Shaping a minibinder against a SWIM zinc finger protein

The binder covers a face of beta strands on its target, a SWIM zinc finger family protein from an unclassified Endozoicomonas, and reaches the neighbouring loops and a helix. This surface mixes acidic, small polar and hydrophobic side chains. All structures and binding effects described here are computed predictions, and none is measured.

Target sequence: MHSLNPDLIDLFRAKTAQRGVDYFRRNKVISLELDDETGILSGQVKGSEGRVYLVDIELNPYPDDPAEDAVSGTCTCPIQFNCKHVCALMLRAEKHFGRGSN

Starting minibinder, 90 residues: GSNSMLVRIRLPKDSDERTKEIVEDVVREVLSDVPIIGTQWSGRRLPVRAILVSGDLSDEEVERWKERMRERFKELGIDAEVSIKRLERL

The predicted pose of the binder on its target:
Amino acid sequence: MHSLNPDLIDLFRAKTAQRGVDYFRRNKVISLELDDETGILSGQVKGSEGRVYLVDIELNPYPDDPAEDAVSGTCTCPIQFNCKHVCALMLRAEKHFGRGSN
Amino acid sequence: GSNSMLVRIRLPKDSDERTKEIVEDVVREVLSDVPIIGTQWSGRRLPVRAILVSGDLSDEEVERWKERMRERFKELGIDAEVSIKRLERL
Repeated sequence: MHSLNPDLIDLFRAKTAQRGVDYFRRNKVISLELDDETGILSGQVKGSEGRVYLVDIELNPYPDDPAEDAVSGTCTCPIQFNCKHVCALMLRAEKHFGRGSN
Repeated sequence: GSNSMLVRIRLPKDSDERTKEIVEDVVREVLSDVPIIGTQWSGRRLPVRAILVSGDLSDEEVERWKERMRERFKELGIDAEVSIKRLERL
């Protein structure tokens, strides 16, 4: 099991993070792509009843203002913003792109 | 299972609602024969139209889509960045 980065978990509300970790561990993230041109990490995350959600995460949306949020995630699910699916995609991307290889 | 692609159109910060409607129209025009799985507006500082598409298109077809969108945006006076990327299946 890949180690979870506690800094990523802290970006989300506690219940959202718990559910996001669960989704990550259950392999609910089925695709991803980091677009270097836009700085957007995107992916498909499985939900309930055969639904698949599109997640877009803008990394560092406020590059000139370090006091602002470092992550802004939008999802096609009913929650829409920084939901468990966003959290799950962040966790899967960290594993996939090797941030733990530090 | 089918492969998926993500079409992204990124607009300047001050883009108004009419510009976003035109972007949606161009997407429907260019992607008229393609199964669209999901769409959304995203991006907090710069608006991004994201369109998730199902299909296995060649690199040549992908480049034609990008060219068609860029030409249409240029004709319409819209300053837009267009990207199309394949999602990596996990």

Each trial mutates the parent sequence, meaning the best design so far, and is compared with it.

Q: Binder Gly38, on strand 2, only grazes target Leu54. What does G38F do to binding?

A: It is predicted to impair binding severely, so the parent sequence stays. Phe38 finds no lasting partner, and binder Gln40 trades its hydrogen bonds to target Leu54, Asp56 and Thr74 for one to Gln80. A side chain here may shift how the strand sits.

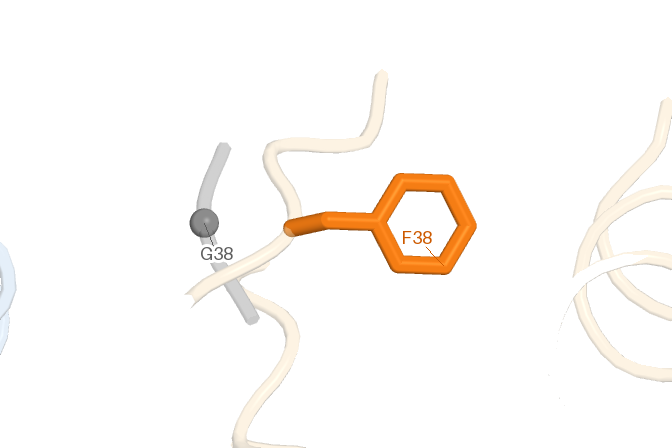
G38F, with the old residue gray and the new orange; target residues, blue in close-ups, are too distant to appear. The close-ups each come from a single predicted structure, whose polar contacts are dashed; the text follows the consensus of the predictions, so the two can differ.

Q: Binder Gln40, on strand 2, hydrogen-bonds to target Asp56 and the backbone of Leu54 and Thr74, and lies against Thr74, Cys75 and Thr76. Should Q40L bind worse than the parent sequence?

A: No, it is predicted to bind better, and Q40L is carried forward. Leu40 keeps the packing and extends it to target Leu54 and Asp56. In this background, nonpolar contact apparently outweighs the lost hydrogen bonds.

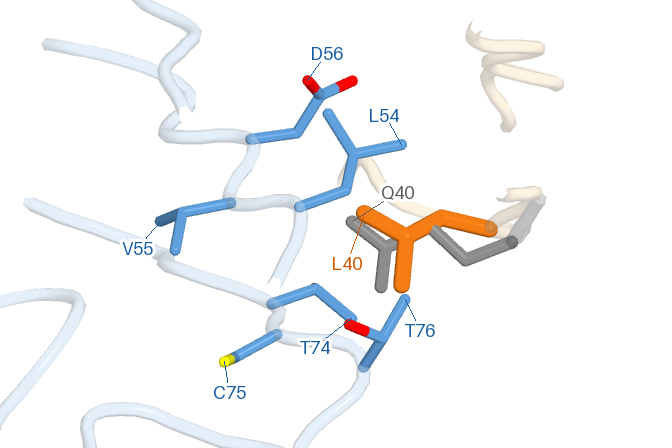
Q40L beside target Leu54, Asp56, Thr74, Cys75 and Thr76.

Q: Binder Arg8, on strand 1, forms a salt bridge with target Asp35, hydrogen-bonds to Ser42 and touches Ile40. Binder Val48 brushes target Ile40 and Asp56, while binder Lys85 meets target Glu33 and Asp35. Does binding get worse or better with R8Y/V48L/K85R?

A: Much worse, by prediction, and the mutations are dropped. Tyr8 hydrogen-bonds to target Ser42 and Asp56, Leu48 meets target Ile40, and Arg85 pairs with target Asp35. Losing Arg8's charge beside an acidic patch is a plausible cause, though it is not tested alone.

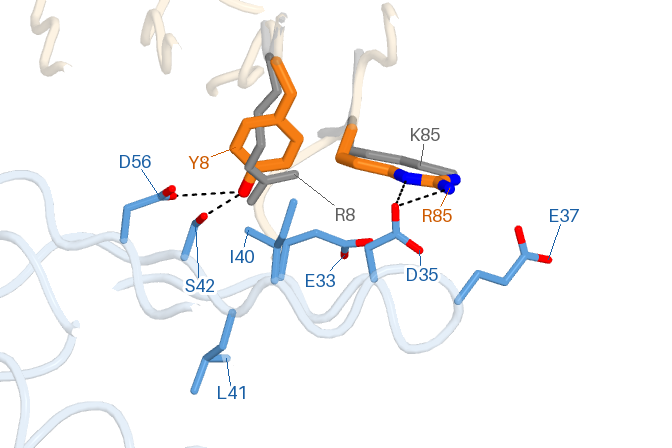
R8Y and K85R near target Glu33, Asp35, Ile40, Ser42 and Asp56.

Q: Binder Arg10 touches target Thr38, and binder Leu52, on strand 3, rests on target Gln44 and Leu54. Binder Glu88, in the tail, hydrogen-bonds to target His96 and the Leu32 backbone. How does R10A/L52Y/E88I affect binding?

A: It enhances predicted binding and gives the new parent sequence. Tyr52 retains the packing and adds hydrogen bonds to target Asp56 and the backbone of Gly43 and Val55. Ile88 keeps the backbone bond and lies against target Leu32 and His96, while Ala10 hardly reaches the target. Tyrosine's ring and hydroxyl seem suited to this mixed surface, but any of the three may contribute.

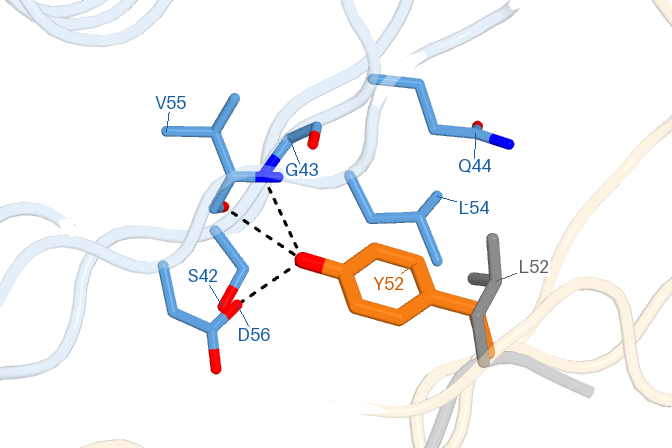
L52Y among target Gly43, Gln44, Leu54, Val55 and Asp56.

Q: Binder Leu6 skims target Glu33 and Ser42, binder Ser32 sits in a loop without stable target contact, and binder Leu87, in the tail, touches target Leu32 and Glu33. Should L6I/S32R/L87M bind worse than the parent sequence?

A: No, it is expected to bind better, and all three mutations are kept. Met87 spreads across target Ser31, Leu32, Glu33, Ser42 and Gly43, Ile6 settles against target Glu33, and Arg32 stays unengaged. Flexible methionine may follow the strand surface more closely, although its share cannot be separated.

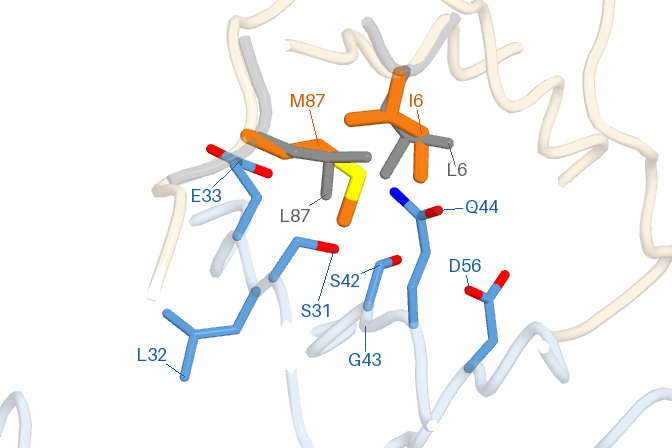
L87M and L6I with target Ser31, Leu32, Glu33, Ser42 and Gly43.

Q: Binder Ala10 lightly touches target Thr38. Binder Ile37 and Gly38 graze target Leu54, the former also Gln44. Is binding worse or better with A10D/I37E/G38Q?

A: Far worse in the model, so the parent sequence stands. Gln38 touches target Leu54 and hydrogen-bonds to Thr76 and the Val52 backbone, but the new acids make little or no contact. Adding negative charge near an acidic target could hurt, as could replacing Gly38.

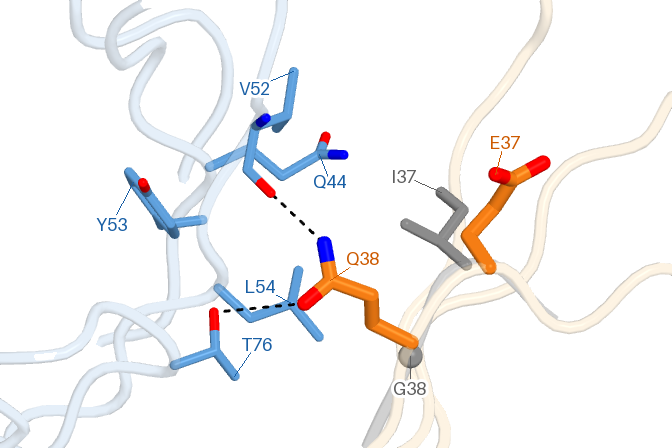
G38Q and I37E near target Gln44, Val52, Leu54 and Thr76.

Q: Binder Gly38 skims target Leu54, and binder Leu40 covers target Leu54, Val55, Asp56 and Thr76. Binder Arg45, in a loop, touches target Pro63 and bonds through its backbone to Glu58. What does G38S/L40M/R45F do to binding?

A: It sharply impairs predicted binding and is discarded. Ser38 meets target Leu54, Met40 exchanges target Val55 for Thr74, and Phe45 lies along target Glu58 to Pro61 and Ser72. These contacts do not explain the drop, though the earlier trials cast suspicion on losing Gly38.

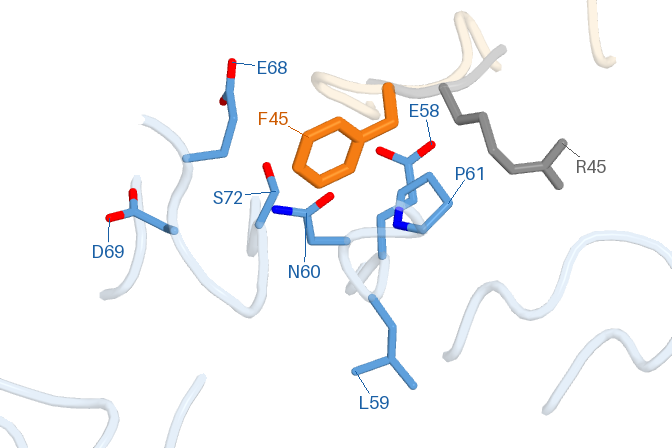
R45F beside target Glu58, Leu59, Asn60, Pro61 and Ser72.

Q: The binder's terminal Leu90 nestles against target Val29 to Leu32 and Arg92, with a backbone hydrogen bond to Ile30. Should L90V bind worse than the parent sequence?

A: No, the prediction is about the same, and Leu90 stays. Val90 loses only the contact with target Ser31. A smaller hydrophobic residue seems sufficient while the backbone pairing holds.

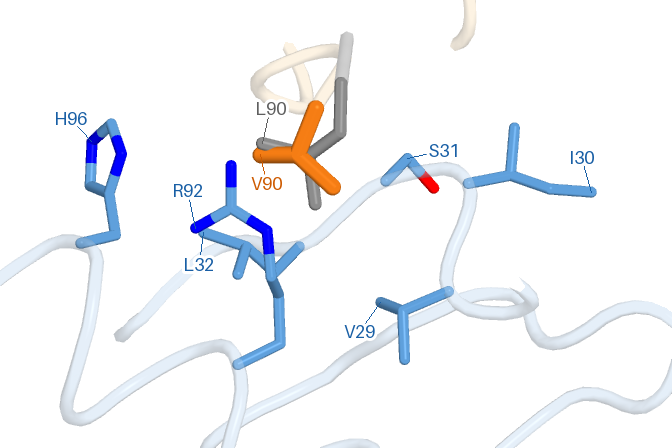
L90V against target Val29, Ile30, Leu32 and Arg92.

Q: Binder Ile6 touches target Glu33, binder Thr39 brushes target Leu54 and Thr76, and binder Met87 spans target Ser31 to Glu33, Ser42 and Gly43. Does binding get worse or better with I6L/T39F/M87E?

A: Worse, as computed, so none is kept. Leu6 moves to target Ser42, and Phe39 remains peripheral. Glu87 hydrogen-bonds to target Ser31 and Gln44 but gives up most of methionine's packing, which may account for the decline.

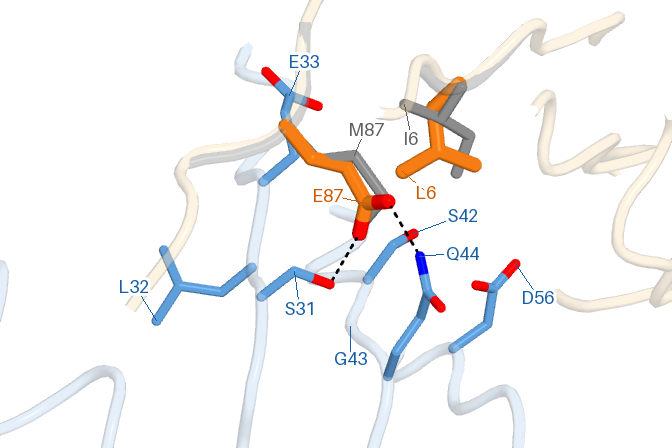
M87E and I6L with target Ser31, Glu33, Ser42 and Gln44.

Q: Binder Ile6 meets target Glu33, binder Tyr52 bonds to target Gly43, Val55 and Asp56 while covering Ser42, Gln44 and Leu54, and binder Ile88 touches target Leu32, His96 and Phe97. How does I6L/Y52S/I88E affect binding?

A: It weakens modelled binding, and the parent sequence remains. Ser52 keeps only the bond to target Asp56. Glu88 hydrogen-bonds to target His96 but loses packing against Leu32 and Phe97, while Leu6 adds target Ser42. Reduced nonpolar contact at binder positions 52 and 88 is a likely cause.

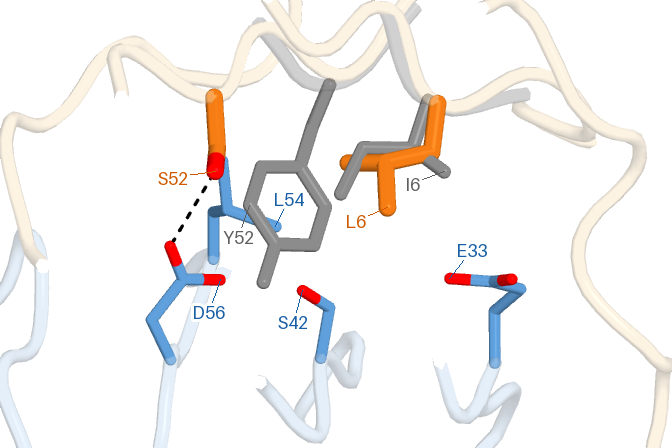
Y52S and I6L near target Glu33, Ser42, Leu54 and Asp56, with the old binder laid onto the new pose.

Q: Binder Arg8 pairs with target Glu33 and Asp35, binder Leu40 covers target Leu54 to Asp56 and Thr76, and binder Met87 lies around target Leu32 and Gly43. Should R8N/L40K/M87Y bind worse than the parent sequence?

A: Yes, far worse by prediction, and it is set aside. Asn8 makes just a hydrogen bond to target Asp35. Lys40 pairs with target Asp56 but leaves Leu54 and Val55, and Tyr87 swaps target Glu33 for Gln44. The lost arginine salt bridges and thinner packing at binder position 40 may both matter.

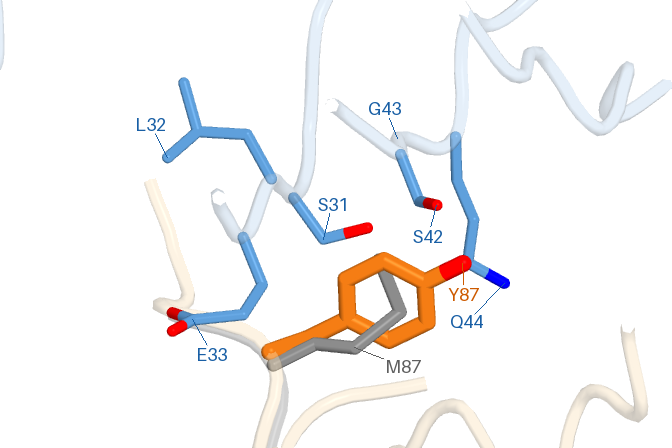
M87Y beside target Ser31, Leu32, Ser42, Gly43 and Gln44.

Q: Binder Gly38 and Arg86 graze target Leu54 and Glu33, respectively, and binder Arg45 contacts target Glu58 and Pro63. Is binding worse or better with G38T/R45V/R86N?

A: Much worse is the prediction, leaving the parent sequence in place. Thr38 and Asn86 scarcely engage, and Val45 shifts to target Pro61 and Tyr62. Binder Leu40 loses target Val55 and Asp56, again suggesting that replacing Gly38 unsettles strand 2.

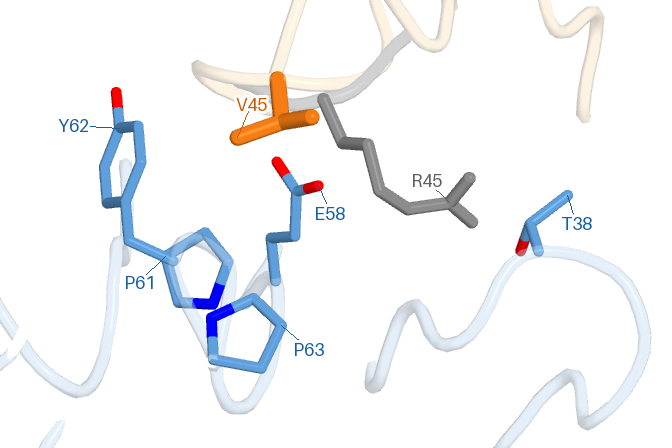
R45V near target Glu58, Pro61, Tyr62 and Pro63.

Q: Binder Leu40 rests on target Leu54, Val55, Asp56 and Thr76. What does the reversion L40Q do to binding?

A: It leaves predicted binding about unchanged, and Leu40 stays. Gln40 recovers its hydrogen bonds to target Asp56 and the Leu54 and Thr74 backbone. Leucine's earlier advantage thus appears to depend on the surrounding binder sequence, perhaps because Tyr52 now also engages this patch.

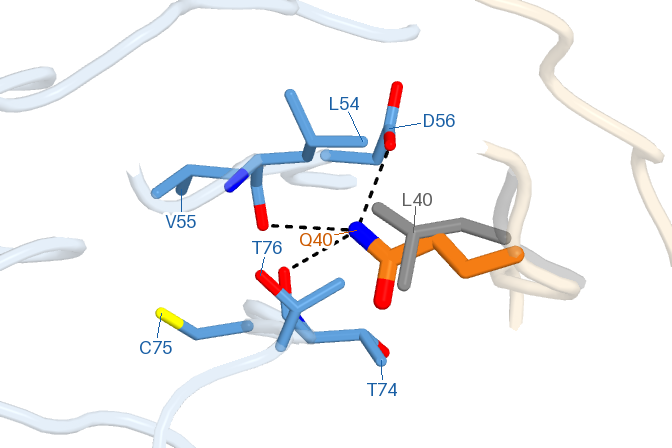
L40Q among target Leu54, Asp56, Thr74 and Thr76.

Q: With binder Leu40 still on that patch, should L40V bind worse than the parent sequence?

A: No, it is modelled as about equal, and the parent sequence is retained. Val40 touches target Leu54, Asp56 and Thr74. The site seems to accept several uncharged side chains of moderate size.

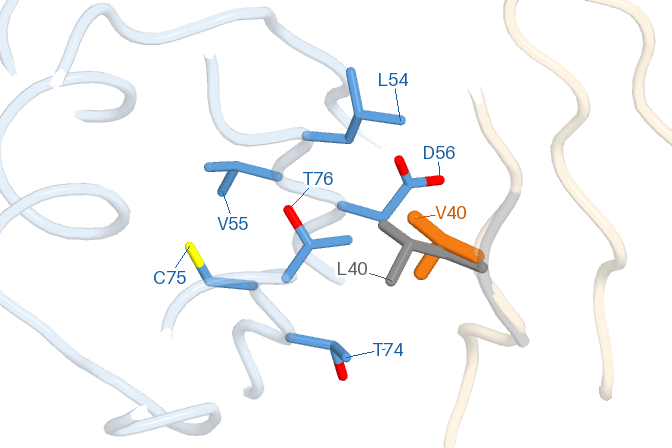
L40V against target Leu54, Asp56 and Thr74.

Q: Binder Gly38 skims target Leu54, binder Lys85 pairs with target Glu33 and Asp35, and binder Leu90 meets target Val29 to Leu32 and Arg92. Does binding get worse or better with G38L/K85R/L90F?

A: Far worse, as computed, and all three are dropped. Leu38 has no stable partner, Arg85 pairs only with target Glu33, and Phe90 reaches target His96. Binder Leu40 loses target Leu54 to Asp56, consistent with a displaced strand 2, although the other mutations may add to the cost.

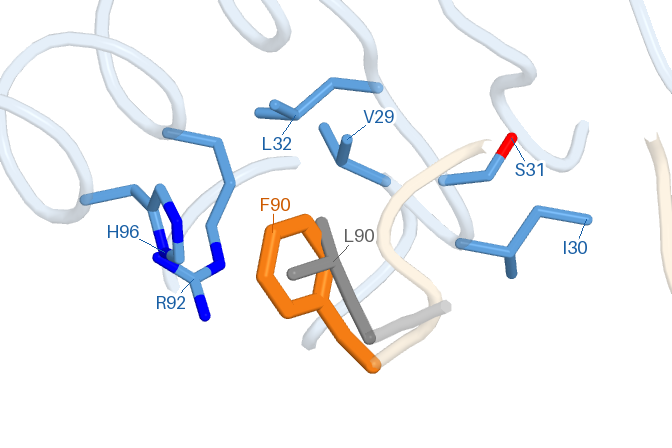
L90F beside target Val29, Leu32, Arg92 and His96.

Q: Binder Lys85, on strand 4, forms salt bridges with target Glu33 and Asp35. How does K85E affect binding?

A: Predicted binding is essentially unchanged, and Lys85 stays. Glu85 still touches target Glu33 despite their like charges. The lysine's salt bridges apparently contribute little, possibly because water screens them.

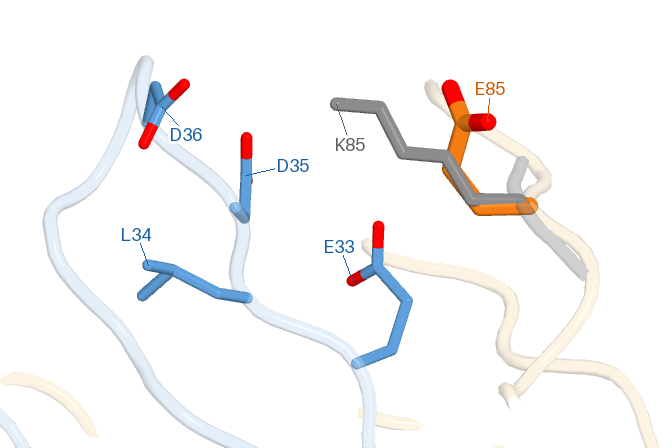
K85E near target Glu33, Leu34, Asp35 and Asp36.

Q: Binder Ala50, on strand 3, just reaches target Asp56. Should A50W bind worse than the parent sequence?

A: Yes, it is predicted to bind much worse and is not kept. Trp50 presses against target Ile40 and Asp56, while binder Ile6 and Arg8 lose their hold on target Glu33. The large ring may wedge the surfaces apart.

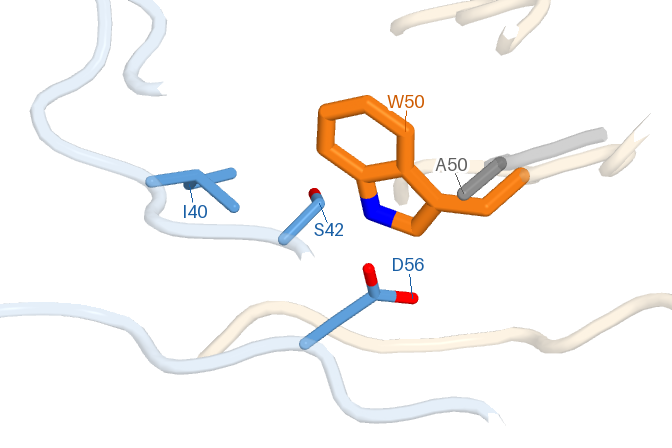
A50W with target Ile40, Ser42 and Asp56.

The best design overall carries L6I/R10A/S32R/Q40L/L52Y/L87M/E88I. It is predicted to bind far better than the start, with a confidently modelled interface.

Final sequence: GSNSMIVRIALPKDSDERTKEIVEDVVREVLRDVPIIGTLWSGRRLPVRAIYVSGDLSDEEVERWKERMRERFKELGIDAEVSIKRMIRL

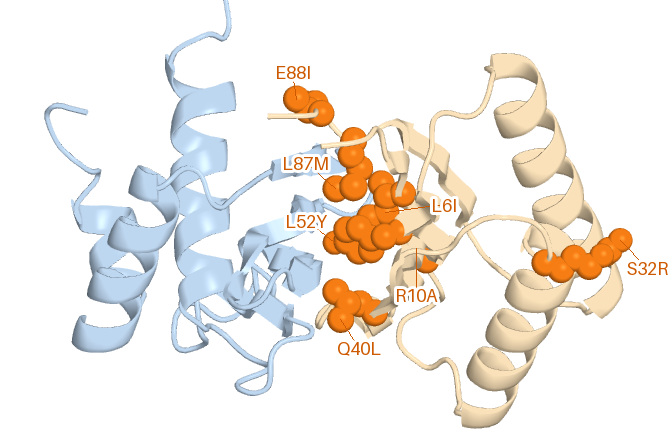
The final complex, with the target pale blue, the binder pale orange and side chains that differ from the start as orange spheres.

For this target, the predictions favor a binder that combines packing with hydrogen bonds over the central strands. Binder Tyr52 supplies both around target Leu54 and Asp56, supported by leucine, valine or glutamine at binder position 40. They favor binder Arg8 facing target Glu33 and Asp35, whereas the charge at binder position 85 matters little. In the binder's tail they favor hydrophobic Met87, Ile88 and leucine or valine at 90, with backbone pairing to target Leu32 and Ile30. The preferences at binder positions 8, 52, 87 and 88 rest on combined mutations and are less certain.

The predictions also favor keeping binder Gly38 and Ala50 small. Every variant that replaces the glycine fares far worse, as does tryptophan at 50, so bulk at either site is best avoided even when it adds contacts.